Rebuilding a small helical binder against a bacterial Rieske domain, one variant at a time

The target is a Rieske domain-containing protein from Gammaproteobacteria.

Target sequence: MTERWIKVAEMDGLPPGSMKRFEFQQHQYLIVNVDGKIYAVDDQCTHEDVSLYLGCIDDHNIKCSLHGSRFCLKTGRPLEEPADEPIGTYPVKIDDNQILIQPKF

Starting binder: GRRREEIARRIARLNREERRAFAQFLANLRRRAPFLSEDEILDIILEFLEHLERRRERRARRQ

Every structure here was computed rather than measured, and so was every effect on binding, which was judged from how a structure prediction model scored the interface.

The first variant carried two mutations, R32K and F48V, and its parent, meaning the best design so far, was the starting binder itself. Arg32, on the binder's second helix, lay against the target's Met19, Tyr53 and Cys56 and hydrogen-bonded to the backbone of Tyr53 and Gly55. Phe48, on the third helix, covered the target's Leu54, Ser65 and Leu66. Following R32K and F48V, the binder–target complex was predicted to show badly impaired binding, so the parent stayed. The model settled on no reliable placement for either new side chain. Lysine keeps arginine's positive charge, but its smaller head group offers fewer ways to hydrogen-bond, which may be part of the trouble.

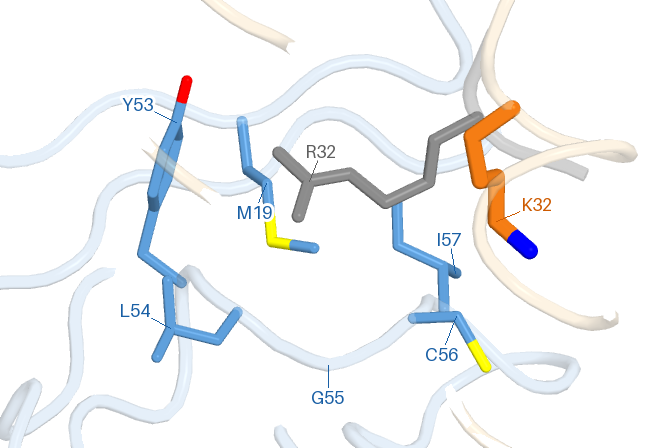
Close-up of R32K laid onto the earlier design's pose, with the old side chain in gray, the new one in orange and the target's Met19, Tyr53, Leu54, Gly55, Cys56 and Ile57 in blue. Here and below, any dashes link polar atoms that lie close in one sampled model; the text goes by what most predictions agree on, which may be fewer bonds.

The next variant paired R32K with a different partner, F25L. Phe25, on the second helix, only grazed the target's Leu54 and Ser65, while Arg32 made the contacts just described. In terms of binding the target, F25L and R32K together presumably made the binder far inferior to the parent, which was kept. Again, neither new side chain had a trustworthy position. R32K had now appeared in two heavy predicted losses with two different partners. That casts suspicion on it without proving the case, since it was never tried alone.

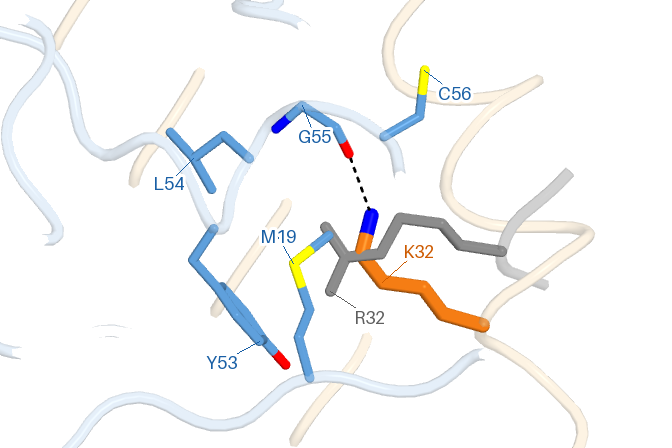
Close-up of R32K, with the target's Met19, Tyr53, Leu54, Gly55 and Cys56 drawn.

Then came F35Q with E47W. Phe35, near the end of the second helix, rested on the target's Gly17. Glu47, on the third helix, formed a salt bridge with the target's Arg21 and also lay against Leu54. Carrying F35Q and E47W, the binder was expected to bind far worse than the parent, and the parent carried on. No dependable pose emerged for either replacement. A likely factor is charge: tryptophan is large and aromatic, but it has no negative charge to offer Arg21.

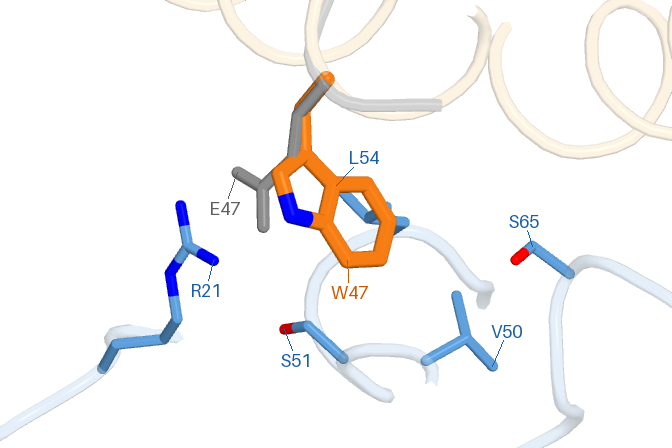
Close-up of E47W laid onto the earlier design's pose, with the target's Arg21, Val50, Ser51, Leu54 and Ser65 drawn.

The following variant combined Q24W and F48M. Gln24, on the second helix, made slight contact with the target's Lys63, and Phe48 covered Leu54, Ser65 and Leu66. Following Q24W and F48M, the complex was predicted to show impaired binding, a plain loss rather than a drastic one, and the parent was unchanged. Trp24 now brushed the target's Ser65 and Leu66. Met48 held on to Leu54 and Leu66 but let go of Ser65, and the binder's Arg55 no longer rested on Leu66. These are modest changes, and they don't clearly account for the result.

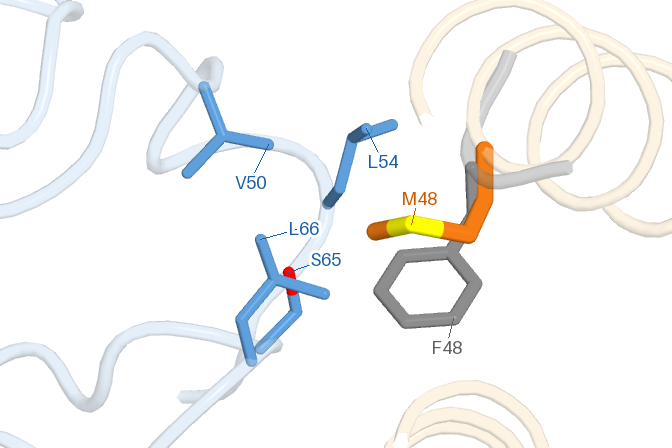
Close-up of F48M, with the target's Val50, Leu54, Ser65 and Leu66 drawn.

F35H and E47Q were tried next, returning to the phenylalanine over Gly17 and the glutamate paired with Arg21. In terms of binding the target, this pair of mutations presumably made the binder far inferior to the parent, which therefore stood. His35 sat against both Gly17 and Ser18 of the target. Gln47 kept its contact with Leu54 and still reached Arg21, but through a hydrogen bond. Glutamine is nearly the size of glutamate and lacks its charge, so the lost salt bridge is a reasonable suspect, though F35H may have contributed.

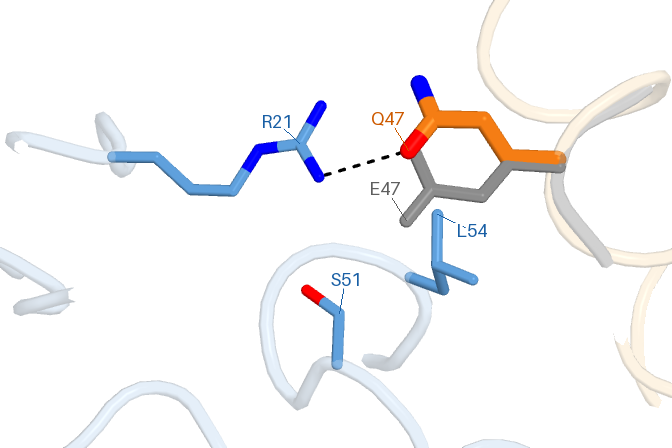
Close-up of E47Q, with the target's Arg21, Ser51 and Leu54 drawn.

Another variant took F25Y together with R55E. Phe25 was the residue grazing Leu54 and Ser65. Arg55, on the third helix, formed a salt bridge with the target's Glu48, lay against Leu66 and hydrogen-bonded to His67. Carrying F25Y and R55E, the binder was predicted to bind far worse than the parent, so neither mutation was kept. Tyr25 did gain a hydrogen bond to the backbone of Leu54 and rested on that residue. Glu55, however, placed a negative charge near the target's own Glu48, and that repulsion probably hurt. Contacts also shifted elsewhere: the binder's Arg32 lost its hold on Cys56 and on the backbone of Gly55.

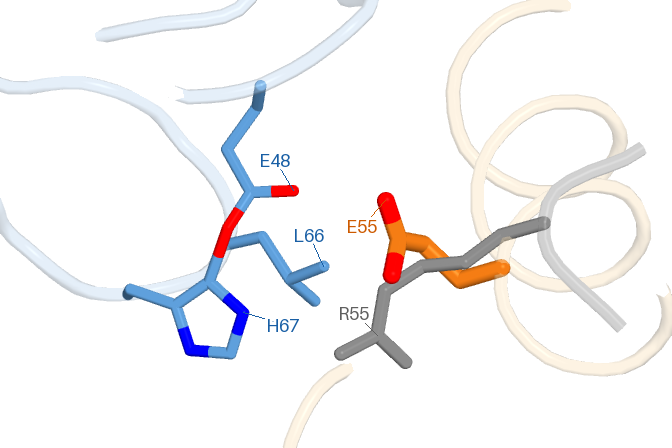
Close-up of R55E, with the target's Glu48, Leu66 and His67 drawn.

Q24G and H51R followed. Gln24 had its slight contact with Lys63. His51, on the third helix, hydrogen-bonded to the backbone of the target's Asp49 and lay against Asp49 and Val50. Following Q24G and H51R, the complex was predicted to show impaired binding, again a plain loss, and the parent remained. Gly24 had no steady contact with the target. Arg51 kept the backbone hydrogen bond, added a salt bridge with Asp49 and still touched Val50. On paper that looks like a gain, so the contacts don't explain the outcome.

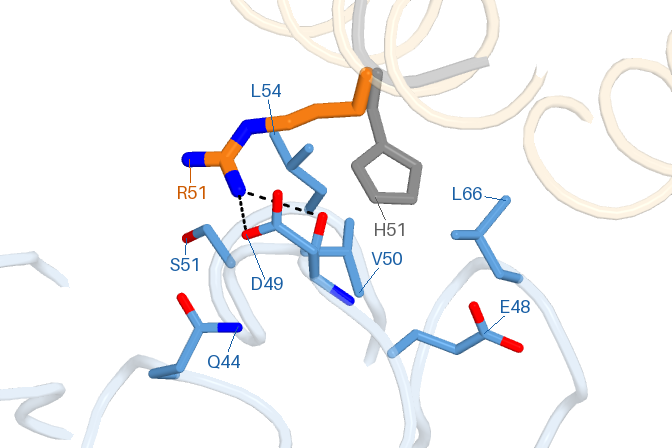
Close-up of H51R, with the target's Gln44, Glu48, Asp49, Val50, Ser51, Leu54 and Leu66 drawn.

The next variant changed two neighbors on the third helix, I44T and F48E. Ile44 rested on the target's Tyr53 and Leu54, and Phe48 covered Leu54, Ser65 and Leu66. In terms of binding the target, I44T and F48E presumably made the binder far inferior to the parent, and it was set aside. The model gave no confident position for either side chain. Both mutations traded greasy surface for polar, and F48E also aimed a charge at a patch containing two leucines, which is a plausible reason for the loss.

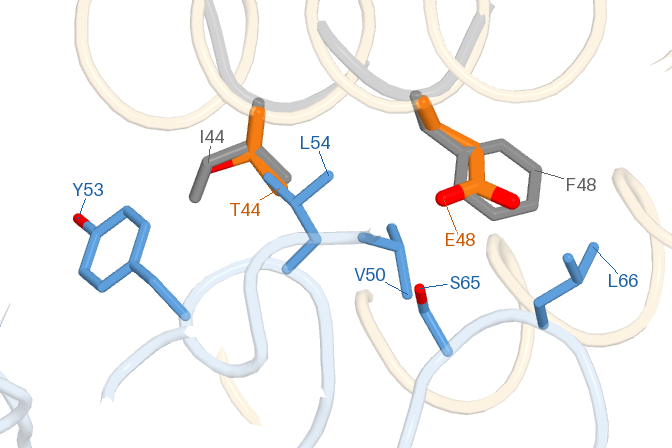
Close-up of F48E and I44T laid onto the earlier design's pose, with the target's Val50, Tyr53, Leu54, Ser65 and Leu66 drawn.

F35S and R55L came next, touching the phenylalanine over Gly17 and the arginine paired with Glu48. Carrying F35S and R55L, the binder was expected to bind worse than the parent, though not drastically so, and the parent was retained. Ser35 made only faint contact with Ser18. Leu55 still lay against Leu66, but an uncharged side chain can't form a salt bridge with Glu48. Either loss could matter, and this variant doesn't separate them.

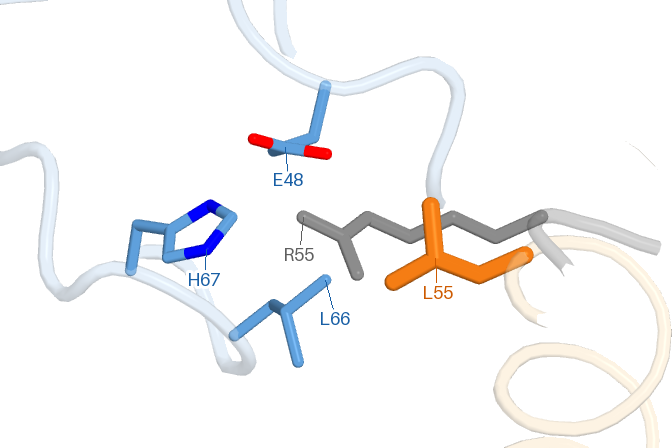
Close-up of R55L, with the target's Glu48, Leu66 and His67 drawn.

With F35L and E47L, both positions received leucine, in place of the aromatic ring at Gly17 and the acid at Arg21. Following F35L and E47L, the complex was predicted to show severely impaired binding, so the parent held. Leu35 rested on Gly17 and Ser18, and Leu47 on Leu54. Packing was largely preserved, then, and what went missing was the charge pairing with Arg21. That fits the idea that the acid at position 47 does more than fill space.

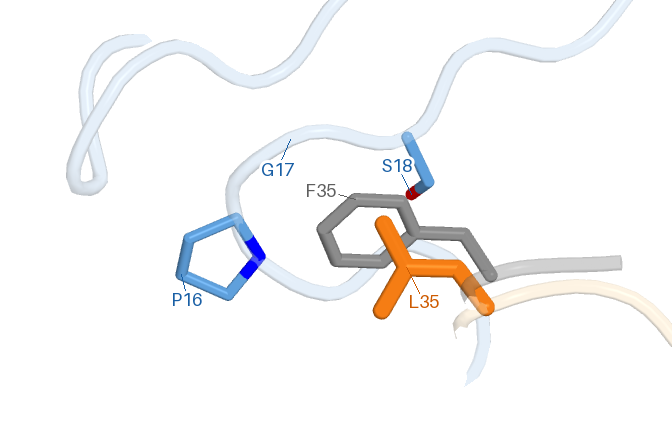
Close-up of F35L, with the target's Pro16, Gly17 and Ser18 drawn.

Next came a single mutation, F48Q, at the phenylalanine that covered Leu54, Ser65 and Leu66. In terms of binding the target, F48Q presumably left the binder about on par with the parent, and it was not carried forward. Gln48 gave up the packing but hydrogen-bonded to Ser65, both to its side chain and to its backbone. Elsewhere, the binder's Leu52 now lay against Leu66 and its Arg58 formed a salt bridge with Glu48, while Arg32 lost Cys56. The new polar contacts may roughly have paid for the lost aromatic surface.

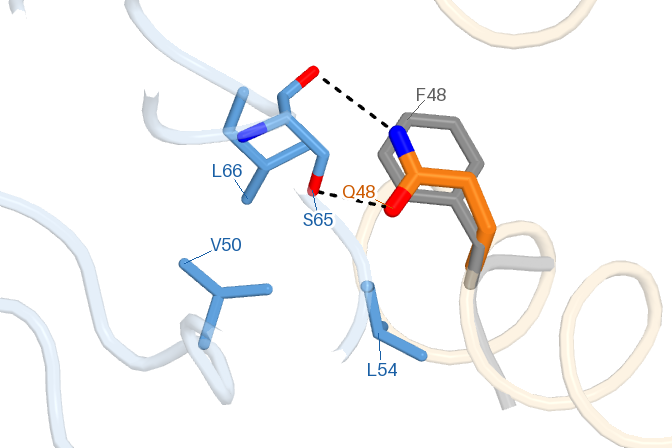
Close-up of F48Q, with the target's Val50, Leu54, Ser65 and Leu66 drawn.

Another pair was L36M with E47D. Leu36, in the loop after the second helix, just brushed the target's Tyr53, and Glu47 held Arg21 and Leu54. Carrying L36M and E47D, the binder was predicted to bind far worse than the parent, which stayed in place. Neither new side chain had a reliable pose. Aspartate keeps the negative charge on a shorter side chain, so reach may matter at position 47 as well as charge.

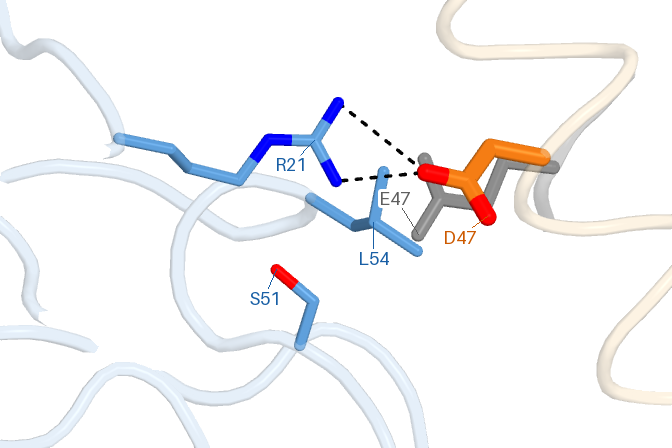
Close-up of E47D, with the target's Arg21, Ser51 and Leu54 drawn.

F48N and R55W were then combined. Phe48 had its greasy contacts and Arg55 its salt bridge with Glu48. Following F48N and R55W, the complex was predicted to show greatly impaired binding, and the parent was kept. Asn48 hydrogen-bonded to Ser65, without the backbone hydrogen bond seen with glutamine. Trp55 hydrogen-bonded to Glu48 and lay against Leu66 and His67, but it had no positive charge to set against that glutamate. That may have been costly, although two changes were made at once.

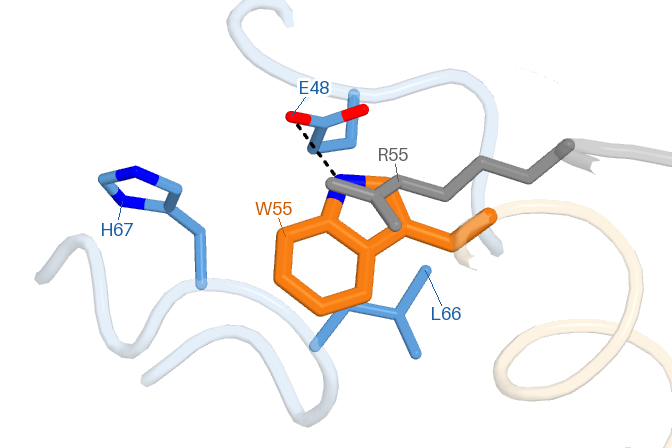
Close-up of R55W, with the target's Glu48, Leu66 and His67 drawn.

A21I and N28D were next, both on the second helix. Ala21 just reached the target's Leu66, and Asn28 lay against Cys56. In terms of binding the target, A21I and N28D together presumably made the binder superior to the parent, so this variant became the new parent. Ile21, larger and just as greasy, now rested firmly on Leu66. Asp28 kept Cys56 and formed a salt bridge with the target's Lys63. Both changes look sensible on size and charge, but the gain belongs to the pair.

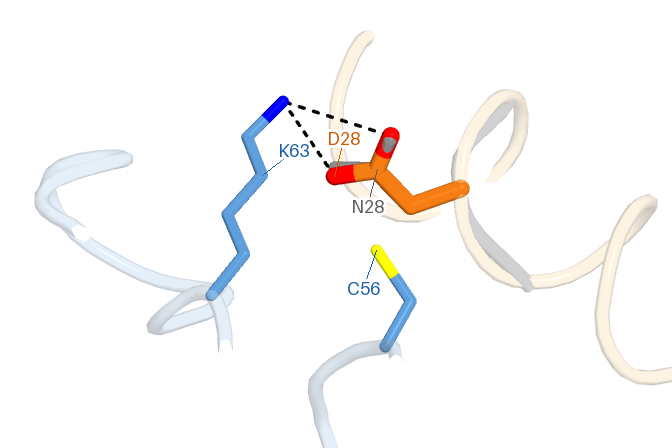
Close-up of N28D, with the target's Cys56 and Lys63 drawn.

On that new parent, H51V was tried alone. His51 now lay against the target's Asp49, Val50 and Leu66. Carrying H51V, the binder was predicted to bind better than the parent, and it took over as parent. Val51 let go of Asp49 and kept Val50 and Leu66. A compact, nonpolar side chain probably suits those two greasy neighbors better than a polar ring does, and here the credit is clear, because nothing else was changed.

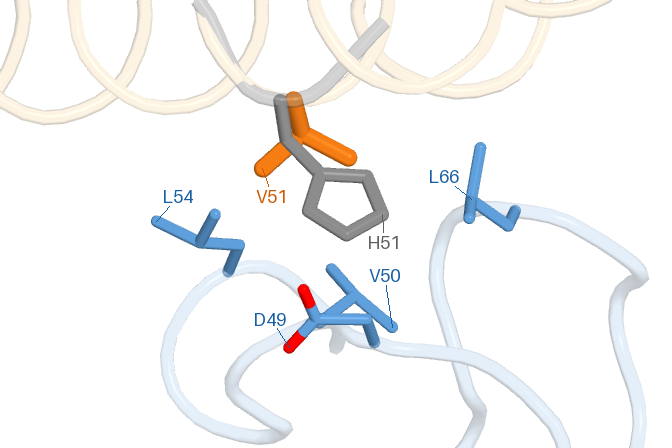
Close-up of H51V, with the target's Asp49, Val50, Leu54 and Leu66 drawn.

The next variant put tryptophan at two positions, F35W and E47W. In this parent, Phe35 rested on Gly17 and Ser18, and Glu47 paired with Arg21 and lay against Leu54. Following F35W and E47W, the complex was predicted to show heavily impaired binding, so the parent didn't change. Trp35 kept only Ser18. Trp47 packed against Ser51 and Leu54, but the salt bridge with Arg21 was gone. Extra aromatic surface apparently didn't make up for the missing charge.

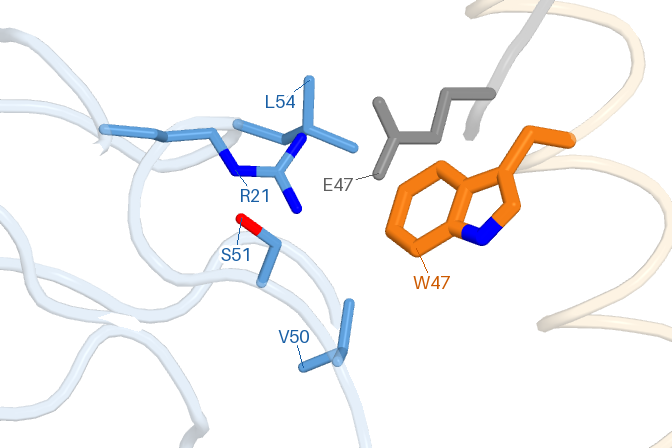
Close-up of E47W, with the target's Arg21, Val50, Ser51 and Leu54 drawn.

F25Q and E47S followed, at the phenylalanine grazing Leu54 and Ser65 and at the acid facing Arg21. In terms of binding the target, F25Q and E47S presumably made the binder far inferior to the parent, and both were dropped. Gln25 rested on Ser65, and Ser47 touched Leu54 alone. Several neighbors loosened too: Arg32 lost Cys56, and Phe48 lost Ser65. Serine is small and uncharged, so it can't replace the salt bridge, which probably explains part of the loss.

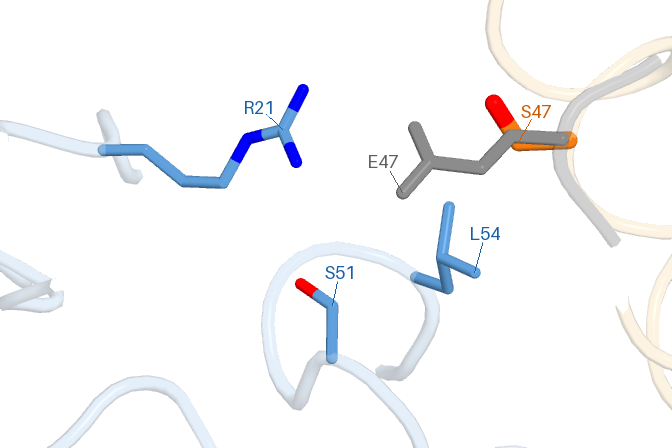
Close-up of E47S, with the target's Arg21, Ser51 and Leu54 drawn.

F48Q then returned on the current parent, this time with R31T. Arg31, on the second helix, only skimmed the target's Cys56, and Phe48 covered Leu54, Ser65 and Leu66. Carrying R31T and F48Q, the binder was predicted to bind better than the parent, and it became the new one. Thr31 still just skimmed Cys56. Gln48 again hydrogen-bonded to the side chain and backbone of Ser65, so the glutamine seems to match that polar spot. F48Q alone had been about neutral on the starting design, but the background had changed since, so the gain can't be assigned to either mutation.

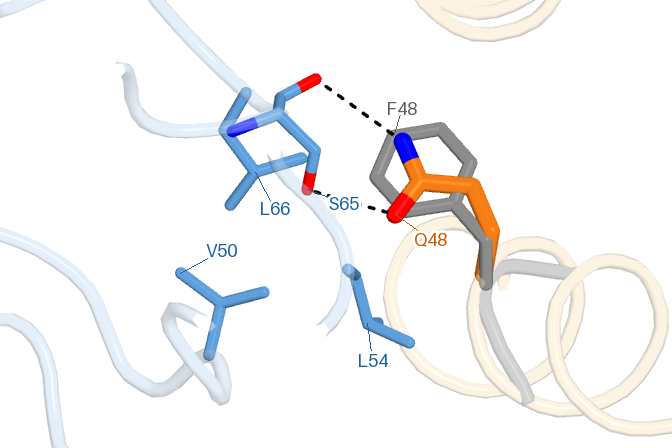
Close-up of F48Q, with the target's Val50, Leu54, Ser65 and Leu66 drawn.

The last variant carried E47R and L52M. Glu47 held Arg21 and Leu54, and Leu52, on the third helix, lightly touched Leu66. Following E47R and L52M, the complex was predicted to show impaired binding, a plain loss, and the parent stood. Met52 touched Leu66 as lightly as leucine had. Arg47 still lay against Leu54 but put a positive charge beside the target's Arg21, and that repulsion is the likeliest problem.

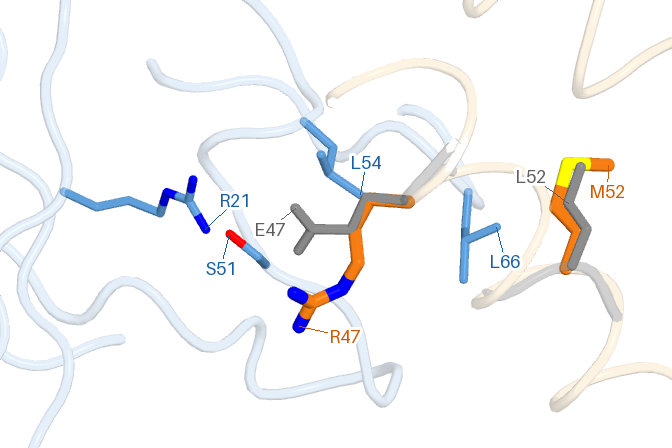
Close-up of E47R and L52M, with the target's Arg21, Ser51, Leu54 and Leu66 drawn.

So the best design was the one carrying A21I, N28D, R31T, F48Q and H51V, and it was predicted to bind far better than the starting binder.

Final binder: GRRREEIARRIARLNREERRIFAQFLADLRTRAPFLSEDEILDIILEQLEVLERRRERRARRQ

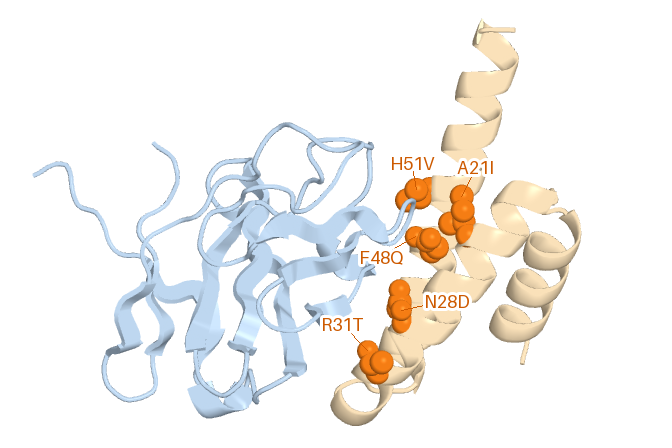
The whole final complex, with the target in pale blue, the binder in pale orange and the side chains that differ from the start as orange spheres.

What, then, does this target want from a binder? The predictions favor matching its charges first. Position 47 should be glutamate, facing the target's Arg21: tryptophan, glutamine, leucine, aspartate, serine and arginine all appeared in losing variants, though always beside a second mutation. Position 55 favors arginine, facing Glu48, since glutamate, leucine and tryptophan all came with losses, also in pairs. Aspartate at 28 can meet Lys63, and the final model also pairs the binder's Arg58 with Asp49, a contact never tested by mutation. Arginine at 32 looks worth keeping for its hydrogen bonds to the backbone of Tyr53 and Gly55, as lysine failed to hold up in both of its pairings.

Around Leu66 and Val50, the predictions favor compact greasy side chains: valine at 51, which earned its credit alone, and isoleucine at 21, which shared its credit with N28D. Next to Ser65, glutamine at 48 is a good choice, whereas valine, methionine, glutamate and asparagine all came in variants that lost. Phenylalanine at 35, over Gly17 and its neighbors, was never improved on by glutamine, histidine, serine, leucine or tryptophan, although every one of those tests had a partner. The things to avoid are like charges facing Arg21 or Glu48, and greasy or aromatic bulk used as a stand-in for a salt bridge.